The target was a reductase from Aerococcus.

Target sequence: MGLLSYLDAYKSMDDLMAEMKRIKTGKRQLYLWRDEETDNIVGIIGFDQDEEKELVLVRYSSVNPSFDQNEITYAMLTALTQEFPMYTISGSLAMSDILKGWALHEQRTMPHIIHHDEEGL

Starting minibinder sequence: MKKLIKVSDKEKKKEALKRFEKKVEELKKRIENGEISEDPEYFEDEKLRLLHLFARYFDNLLREQ

Co-folded model of the target and the binder:
Amino acid sequence: MGLLSYLDAYKSMDDLMAEMKRIKTGKRQLYLWRDEETDNIVGIIGFDQDEEKELVLVRYSSVNPSFDQNEITYAMLTALTQEFPMYTISGSLAMSDILKGWALHEQRTMPHIIHHDEEGL
Amino acid sequence: MKKLIKVSDKEKKKEALKRFEKKVEELKKRIENGEISEDPEYFEDEKLRLLHLFARYFDNLLREQ
Repeated sequence: MGLLSYLDAYKSMDDLMAEMKRIKTGKRQLYLWRDEETDNIVGIIGFDQDEEKELVLVRYSSVNPSFDQNEITYAMLTALTQEFPMYTISGSLAMSDILKGWALHEQRTMPHIIHHDEEGL
Repeated sequence: MKKLIKVSDKEKKKEALKRFEKKVEELKKRIENGEISEDPEYFEDEKLRLLHLFARYFDNLLREQ
């Protein structure tokens, strides 16, 4: 533990206050996830919306450590696609591994959809 | 009961942010007083904890009506 920890602490608090301003003004959107059994908020997901590019950029997610992290995070991401059906869901670098896992999870639960040539009758 | 909750109500968001800001100020004072954790991820964990606390404040306000 050294002087770098103090500098990191101050920078972290400045970043947090800037984030709260983004939430206050609506630049950052924040959605919450309520667990029906405990009636508690167990997850959050923060994102930016770009209407011109039809892009949702996920900045962070966090899940109460007493819950299955992947289950809740993936549920929140899937719910975002339902809220923004015409948008691409993307993420910051910090979200990259989570989004890759989510894409694989969706692929396993949604049988093969790529290059679908079938047009109905 | 809805699982997904949008943080959009302007007045409830403002009220929950006031409580959140007080907690951030409390943390800043602890840091100024030399209360530094050995864990290099302590302040990232604390930021997420505070965001979860904000979420609880907002949800409580939302459900009062």

All structures and binding outcomes described here came from prediction, and none was measured.

## Mutant 1: positions 5 and 56

The edits were isoleucine 5 to valine and arginine 56 to tyrosine. In the binder's strand, Ile5 made a backbone hydrogen bond with target Leu32 and lay against Leu32 and Arg34; Arg56, in its second helix, grazed target Asn40 and Ile41. The pair was predicted to underperform the starting design. Val5 kept the same contacts and Tyr56 found no stable partner, so the contacts offered little explanation.

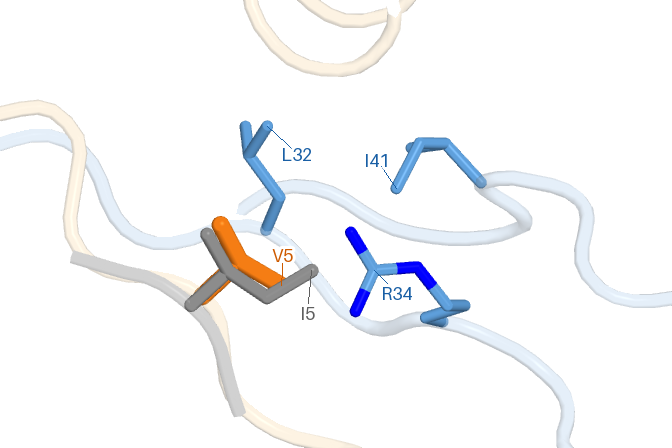
Isoleucine 5 to valine beside target Leu32, Arg34 and Ile41, with the old side chain gray, the new one orange and target residues blue. Here and below, any dashes link polar atoms that lie close in one sampled model; the text follows the consensus of the predictions, so the two can differ.

## Mutant 2: positions 3 and 17

Lysine 3 to leucine was combined with leucine 17 to phenylalanine. The strand residue Lys3 bonded to the backbone of target Arg34 and touched Glu36, while Leu17, in the first helix, met target Met20 and Lys24. Modelled binding fell below that of the starting design. Phe17 kept both partners, but Leu3 lost target Glu36, an acidic neighbor that probably suited lysine better.

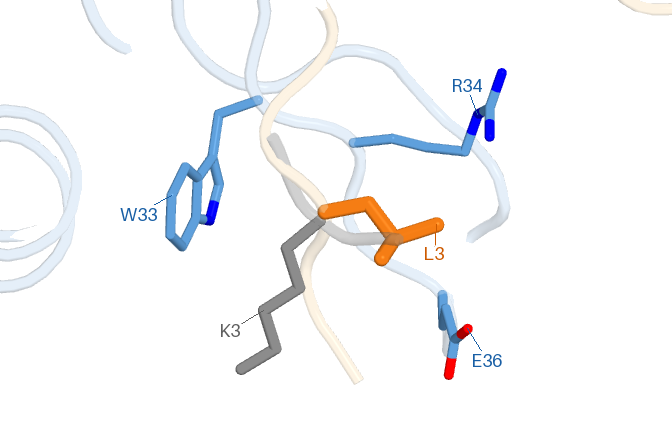
Lysine 3 to leucine, with target Trp33, Arg34 and Glu36.

## Mutant 3: positions 13 and 47

This mutant changed lysine 13 to serine and lysine 47 to phenylalanine. Lys13, in the first helix, bonded to the backbone of target Ile23 and rested against Ile23 and Lys24; Lys47, in the second, touched target Leu16. Binding dropped sharply in the model. Ser13 made no lasting contact, while Phe47 reached target Tyr10, Leu16 and Glu19. Serine may have been too short, or the ring may have displaced its neighbors.

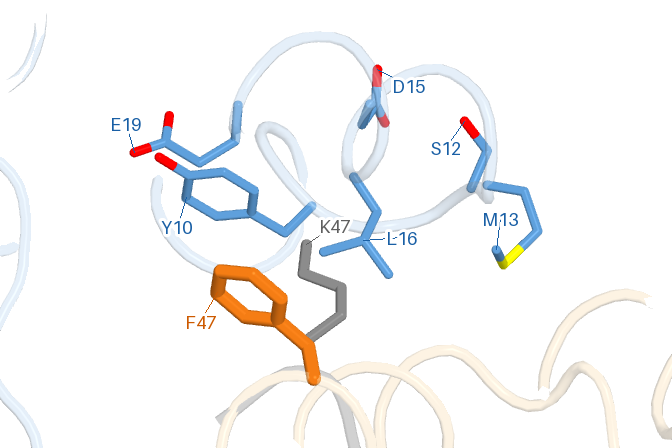
Lysine 47 to phenylalanine, with target residues including Tyr10, Leu16 and Glu19.

## Mutant 4: positions 5 and 32

Isoleucine 5 to valine returned, now with glutamate 32 to asparagine. Ile5 lay against target Leu32 and Arg34, and Glu32, in the first helix, only brushed target Tyr10. The predicted interaction roughly matched that of the starting design, which was retained. Val5 preserved its contacts, and Asn32 hydrogen-bonded to target Tyr10. Valine thus seemed tolerated, implicating Tyr56 in mutant 1, unless the new bond masked a cost.

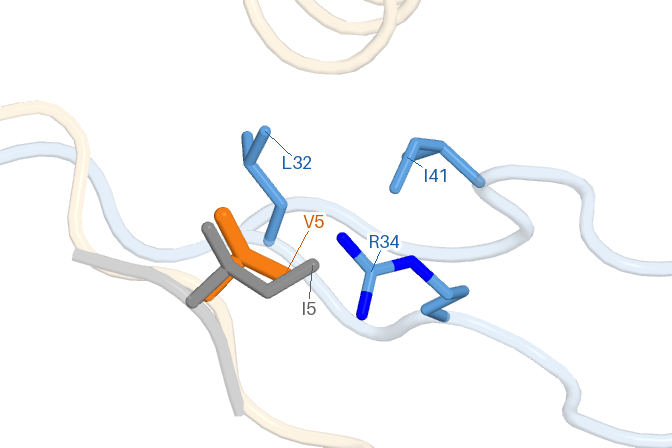
Isoleucine 5 to valine, with target Leu32, Arg34 and Ile41.

## Mutant 5: positions 13 and 17

Lysine 13 to leucine and leucine 17 to isoleucine altered the first helix where it met target Met20, Ile23 and Lys24. The result was a loss in predicted affinity. Ile17 retained target Met20 and Lys24, whereas Leu13 touched only Ile23, without the hydrogen bond. Binder Ile31 and Ile36 also left target Ala9 and Tyr6, suggesting a subtly altered fit along the helix.

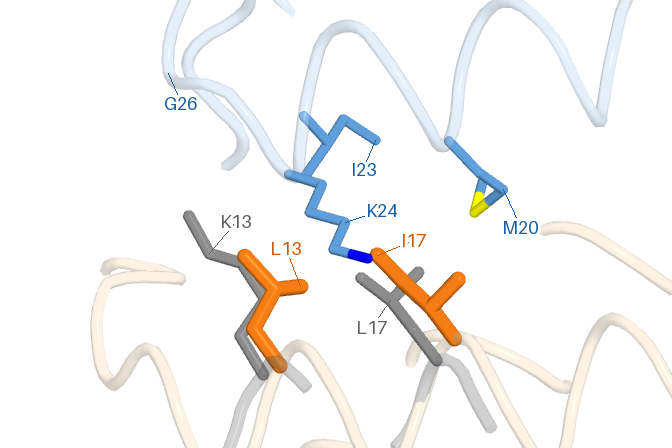
Lysine 13 to leucine and leucine 17 to isoleucine, with target Met20, Ile23, Lys24 and Gly26.

## Mutant 6: positions 52 and 56

The second helix received histidine 52 to glutamate and arginine 56 to isoleucine. His52 sat against target Gly43, Ile44, Ser62 and Val63 and hydrogen-bonded to Ser62; Arg56 was peripheral. According to the model, this mutant plausibly bound worse. Glu52 still bonded to target Ser62 but lost the surrounding packing, and Ile56 made no consistent contact. Histidine's flat ring probably fitted the target's strands in a way glutamate could not.

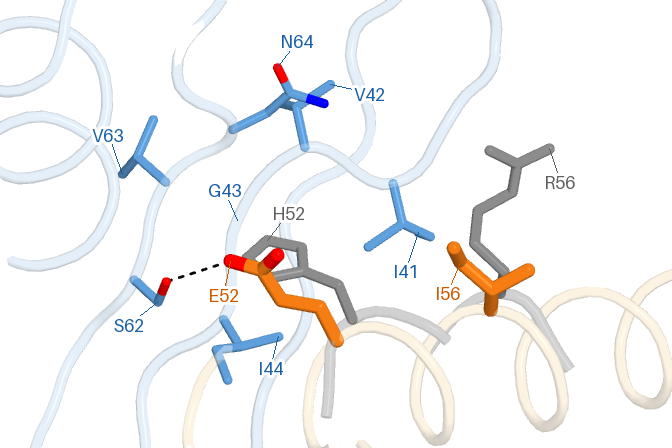
Histidine 52 to glutamate and arginine 56 to isoleucine, with target Ile41 to Ile44 and Ser62 to Asn64.

## Mutant 7: positions 21 and 50

The edits were glutamate 21 to glutamine and leucine 50 to glutamine, one in each helix. The old residues lightly touched target Met17 and Leu16, respectively. In prediction, the pair underperformed the starting design. Gln21 remained marginal, and Gln50 pressed against target Leu16. Placing a polar amide on that nonpolar surface may have been costly.

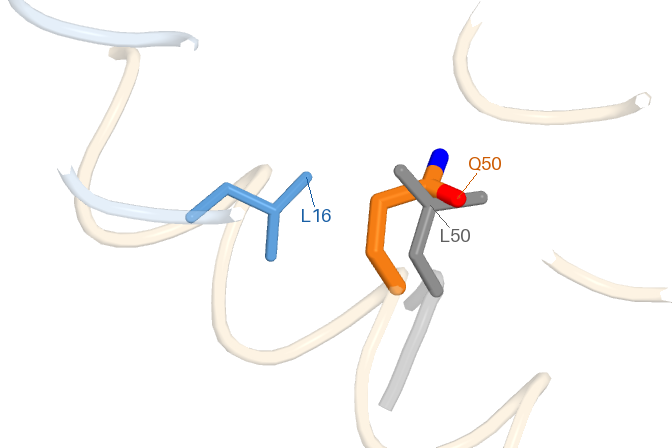
Leucine 50 to glutamine, with target Leu16.

## Mutant 8: positions 20 and 21

Phenylalanine 20 to histidine accompanied glutamate 21 to asparagine. In the first helix, Phe20 lay against target Leu16 and Met20, and Glu21 skimmed Met17. Computed binding fell far short of the starting design, and the binder could not be placed reliably. Histidine was probably too polar for this hydrophobic patch, although asparagine might also have weakened the helix.

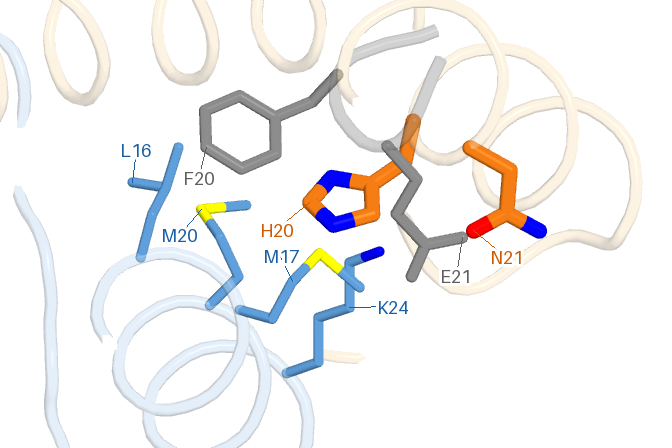
Phenylalanine 20 to histidine and glutamate 21 to asparagine, with target Leu16, Met17, Met20 and Lys24.

## Mutant 9: positions 7 and 36

Two loop residues were changed, valine 7 to alanine and isoleucine 36 to leucine. Val7 bonded to the backbone of target Leu30 and touched Leu30 and Leu32; Ile36 met target Met1 and Tyr6. Modelled binding dropped steeply. Ala7 kept its backbone bond but lost target Leu32, and Leu36 lost Met1. Alanine likely left a gap between the target's leucines.

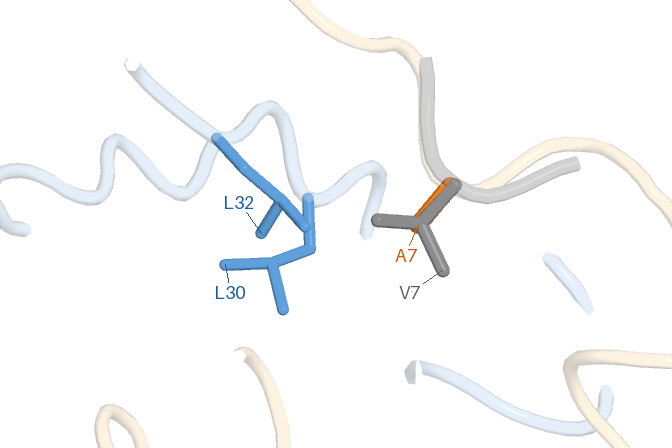
Valine 7 to alanine, with target Leu30 and Leu32.

## Mutant 10: positions 5 and 13

Isoleucine 5 to methionine was paired with lysine 13 to tyrosine. Ile5 helped join the binder's strand to target Leu32, and Lys13 engaged target Ile23 and Lys24. The predicted interaction was much weaker than the starting design's. Tyr13 kept those neighbors and bonded to the backbone of target Met20, but Met5 lost its backbone bond and merely grazed target Leu30. Strand pairing had apparently slipped, perhaps because unbranched methionine favors strands less.

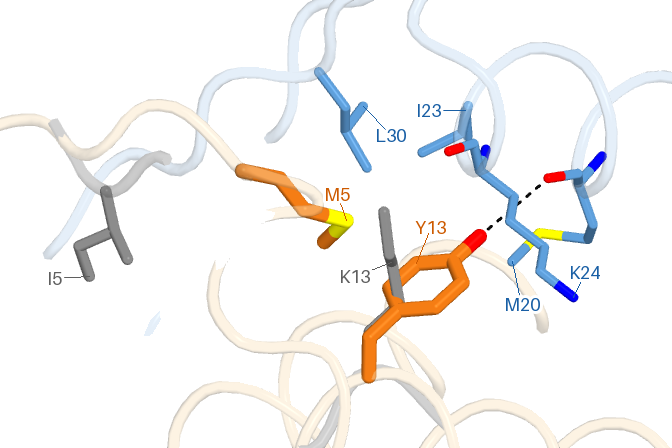
Isoleucine 5 to methionine and lysine 13 to tyrosine, with target Met20, Ile23, Lys24 and Leu30 and the old binder laid onto the new pose.

## Mutant 11: positions 13 and 43

The edits were lysine 13 to isoleucine and phenylalanine 43 to valine. Lys13 contacted target Ile23 and Lys24, while Phe43, in the second helix, touched target Ala9 and Ser12. Predicted affinity increased, and both edits were carried forward. Ile13 kept only target Lys24, and Val43 only Ala9, but binder Phe20 and Glu21 now reached target Met17, and Lys28 reached Tyr10. The smaller side chains may have let the helices settle differently. Lysine's hydrogen bond was evidently dispensable.

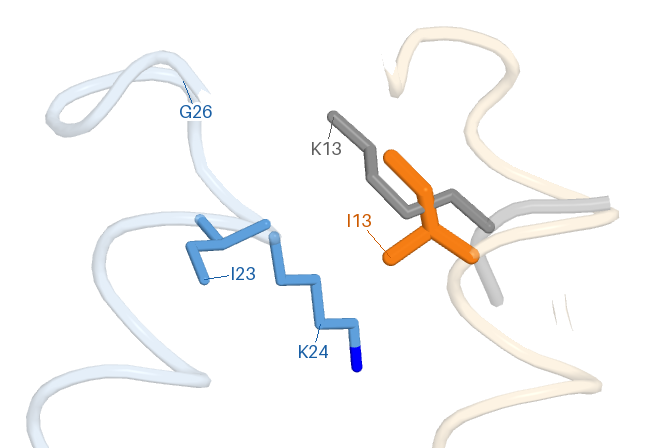
Lysine 13 to isoleucine, with target Ile23, Lys24 and Gly26.

## Mutant 12: positions 50 and 63

Leucine 50 to tyrosine and arginine 63 to histidine both lay in the second helix. Leu50 now touched target Leu16; Arg63, despite the like charge of target Arg34 nearby, formed a salt bridge and a hydrogen bond with target Asp39. The model suggested much worse binding than for the best design so far. Tyr50 kept its partner, but His63 scarcely reached the target, and binder Lys28 lost its salt bridge to target Asp14. Histidine probably lacked arginine's reach and charge.

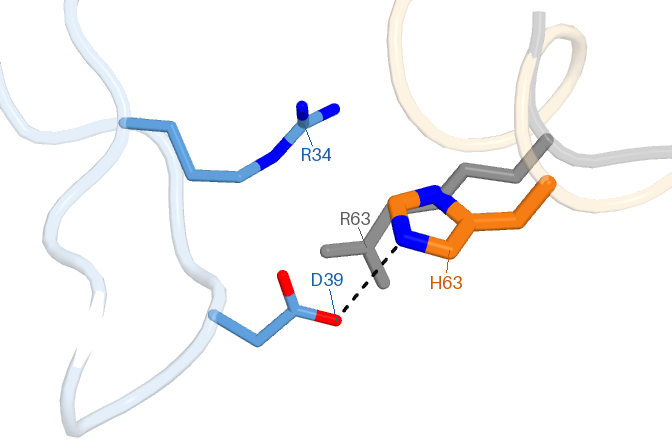
Arginine 63 to histidine, with target Arg34 and Asp39.

## Mutant 13: positions 52 and 56

This mutant carried histidine 52 to serine and arginine 56 to aspartate. His52 touched target Gly43, Ser62 and Val63, bonding to Ser62, while Arg56 brushed target Asn40 and Ile41. The pair was predicted to underperform the best design so far by a wide margin. Ser52 made no stable contact, and Asp56 only skimmed target Ile41. Serine was likely too small to fill histidine's site, though the charge reversal may have contributed.

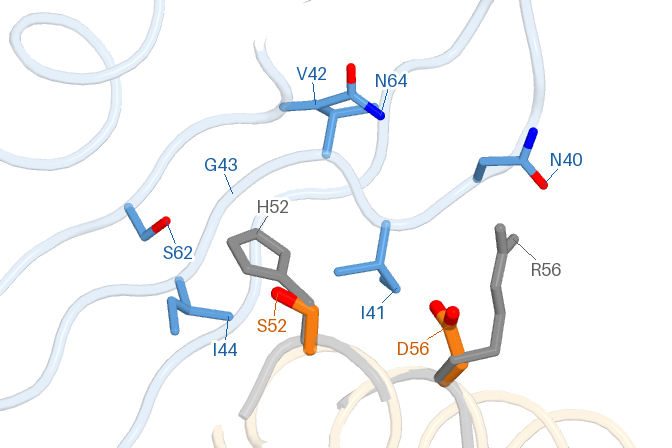
Histidine 52 to serine and arginine 56 to aspartate, with target Asn40 to Ile44, Ser62 and Asn64.

## Mutant 14: positions 5 and 54

Isoleucine 5 to tryptophan was combined with phenylalanine 54 to serine. Ile5 bonded to target Leu32 and touched Arg34; Phe54, in the second helix, covered target Met20 and Leu30. Computed binding was far below the best design so far, with no dependable placement of the binder. Tryptophan could have crowded the paired strands, and serine could have left a hydrophobic cavity.

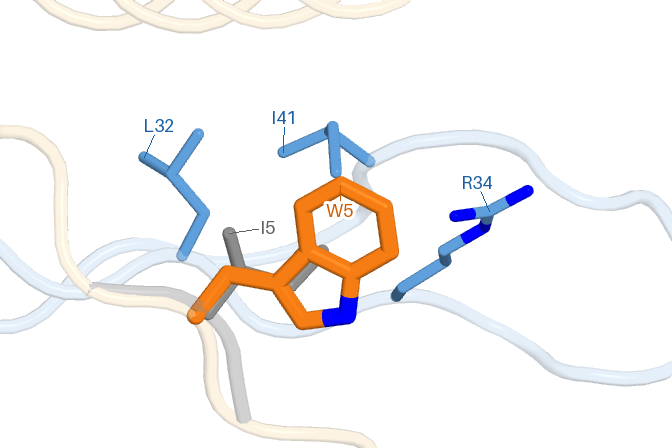
Isoleucine 5 to tryptophan, with target Leu32, Arg34 and Ile41.

## Mutant 15: positions 4 and 59

The edits were leucine 4 to glutamate and aspartate 59 to glutamate. The strand's Leu4 nestled against target Tyr31, Trp33 and Ala79, while Asp59, in the second helix, formed a salt bridge with target Arg34 and touched Ile41. Binding fell heavily in the model, and the arrangement of the complex became uncertain. Burying a charge among nonpolar residues seemed a likelier cause than lengthening the acid.

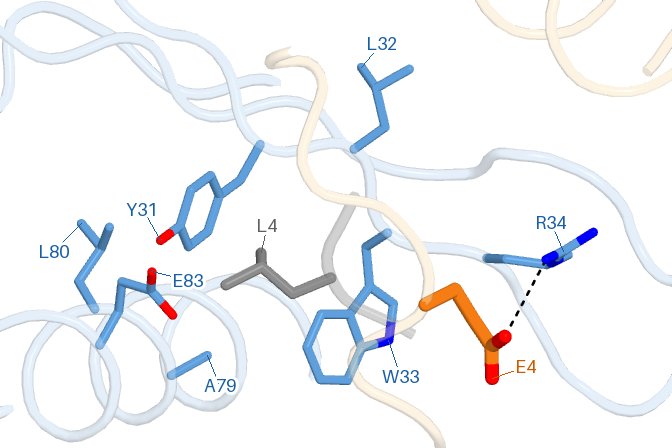
Leucine 4 to glutamate, with target residues including Tyr31, Trp33, Ala79 and Leu80.

## Mutant 16: positions 7 and 52

Valine 7 to glutamate came with histidine 52 to tryptophan. Val7 lay against target Leu30 and Leu32, and His52 against target Gly43, Ser62 and Val63. The predicted interaction was far weaker than that of the best design so far, and no trustworthy complex emerged. Glutamate probably suited the leucines poorly, and tryptophan may have overfilled histidine's site.

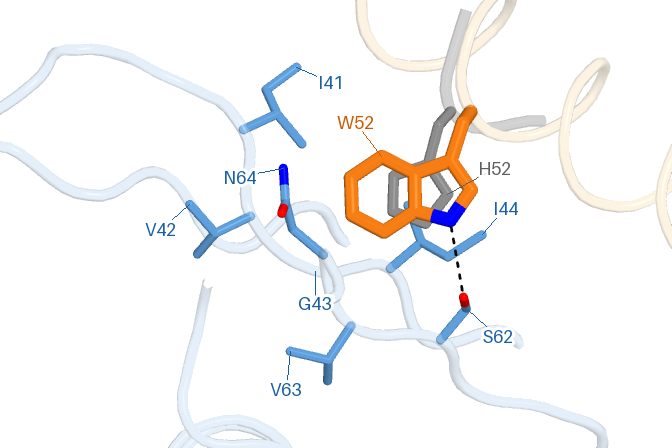
Histidine 52 to tryptophan, with target Ile41 to Ile44 and Ser62 to Asn64.

## Mutant 17: positions 21 and 36

The edits were glutamate 21 to proline and isoleucine 36 to asparagine. Glu21 rested on target Met17, and the loop residue Ile36 just reached target Tyr6. Predicted affinity declined. Pro21 kept its partner and Asn36 had none, while binder Phe20 moved from target Met17 and Met20 to Met13, and Leu17 left target Lys24. Proline may have distorted the first helix.

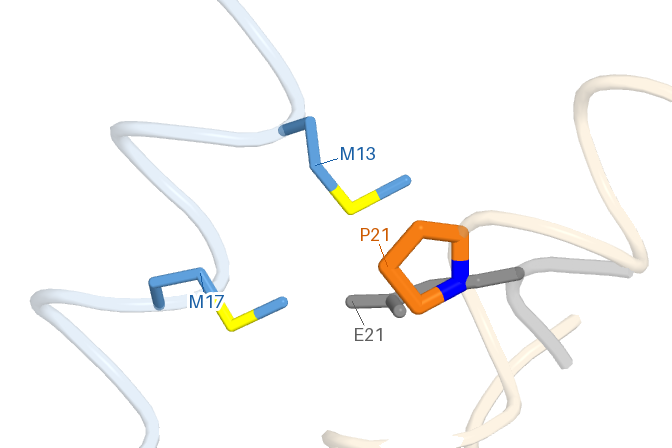
Glutamate 21 to proline, with target Met13 and Met17 and the old binder laid onto the new pose.

## Mutant 18: positions 32 and 48

Glutamate 32 to methionine was paired with leucine 48 to phenylalanine. Glu32 now touched and hydrogen-bonded to target Tyr10, whereas Leu48, in the second helix, hardly reached target Ser62. By prediction, the mutant plausibly bound better, and it became the best design so far. Met32 lay against target Tyr10 without the bond, and Phe48 met target Tyr60 and Ser62. Nonpolar packing against the tyrosines may have helped, though neither edit was tested alone.

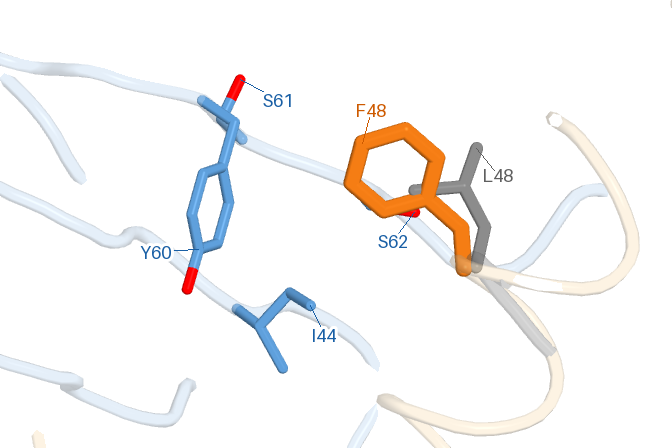
Leucine 48 to phenylalanine, with target Ile44, Tyr60, Ser61 and Ser62.

## Mutant 19: positions 2 and 27

The edits were lysine 2 to tyrosine and leucine 27 to phenylalanine. The strand's Lys2 formed a salt bridge with target Glu83, and Leu27, in the first helix, touched target Met13. The pair was predicted to outperform the best design so far and was kept. Tyr2 exchanged the salt bridge for packing against target Trp33, Asp35 and Val42, while Phe27 retained Met13. Binder Met1 gained a backbone bond with target Glu36, so longer strand pairing may have contributed.

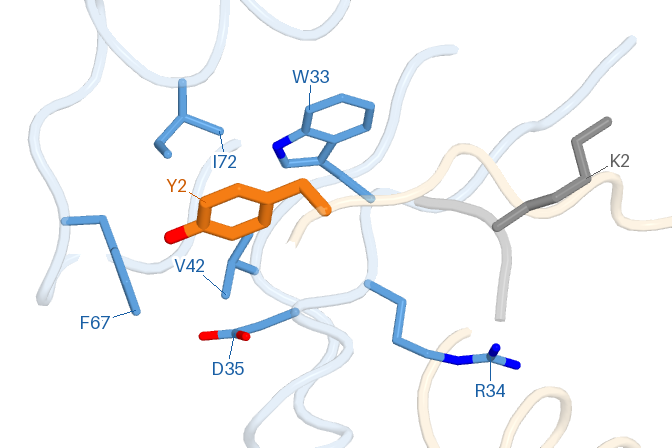
Lysine 2 to tyrosine, with target residues including Trp33, Asp35 and Val42 and the old binder laid onto the new pose.

## What the predictions favored

The best design overall was mutant 19, combining Tyr2, Ile13, Phe27, Met32, Val43 and Phe48. It was predicted to bind far better than the start, with a confidently modelled interface.

Final sequence: MYKLIKVSDKEKIKEALKRFEKKVEEFKKRIMNGEISEDPEYVEDEKFRLLHLFARYFDNLLREQ

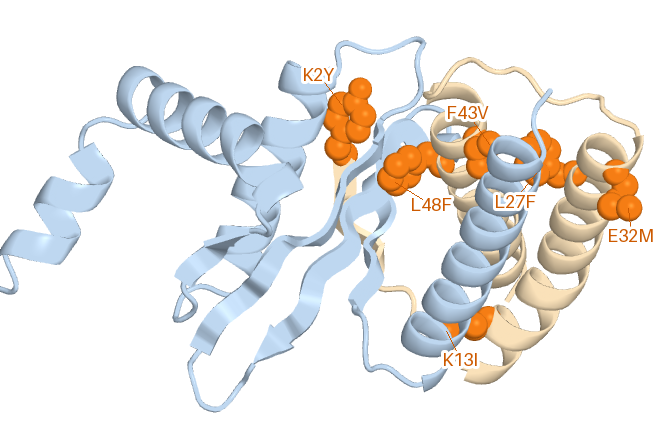
The final complex, with the target pale blue, the binder pale orange and side chains that differ from the start as orange spheres.

The predictions favored a binder strand paired with target Leu30 to Glu36 through the backbone of binder positions 1, 3, 5 and 7. Suitable side chains were an aromatic at 2, a nonpolar leucine at 4, and compact, branched residues at 5 and 7.

Against the target's helical surface from Tyr6 to Lys24, they favored mainly hydrophobic binder residues: Ile13, Leu17, Phe20, Phe27, Met32, Val43, Leu50 and Phe54. Against the target's strands, the preferred binder had Phe48 and Leu51 at target Tyr60, His52 at target Ser62, and Asp59 and Arg63 forming salt bridges with target Arg34 and Asp39.

Because edits came in pairs, individual preferences remained inferences. The predictions argued against polar or charged replacements at binder positions 4, 7, 20, 50 and 54, alanine at 7, long or bulky residues at 5, proline in the first helix, and replacing His52 or Arg63.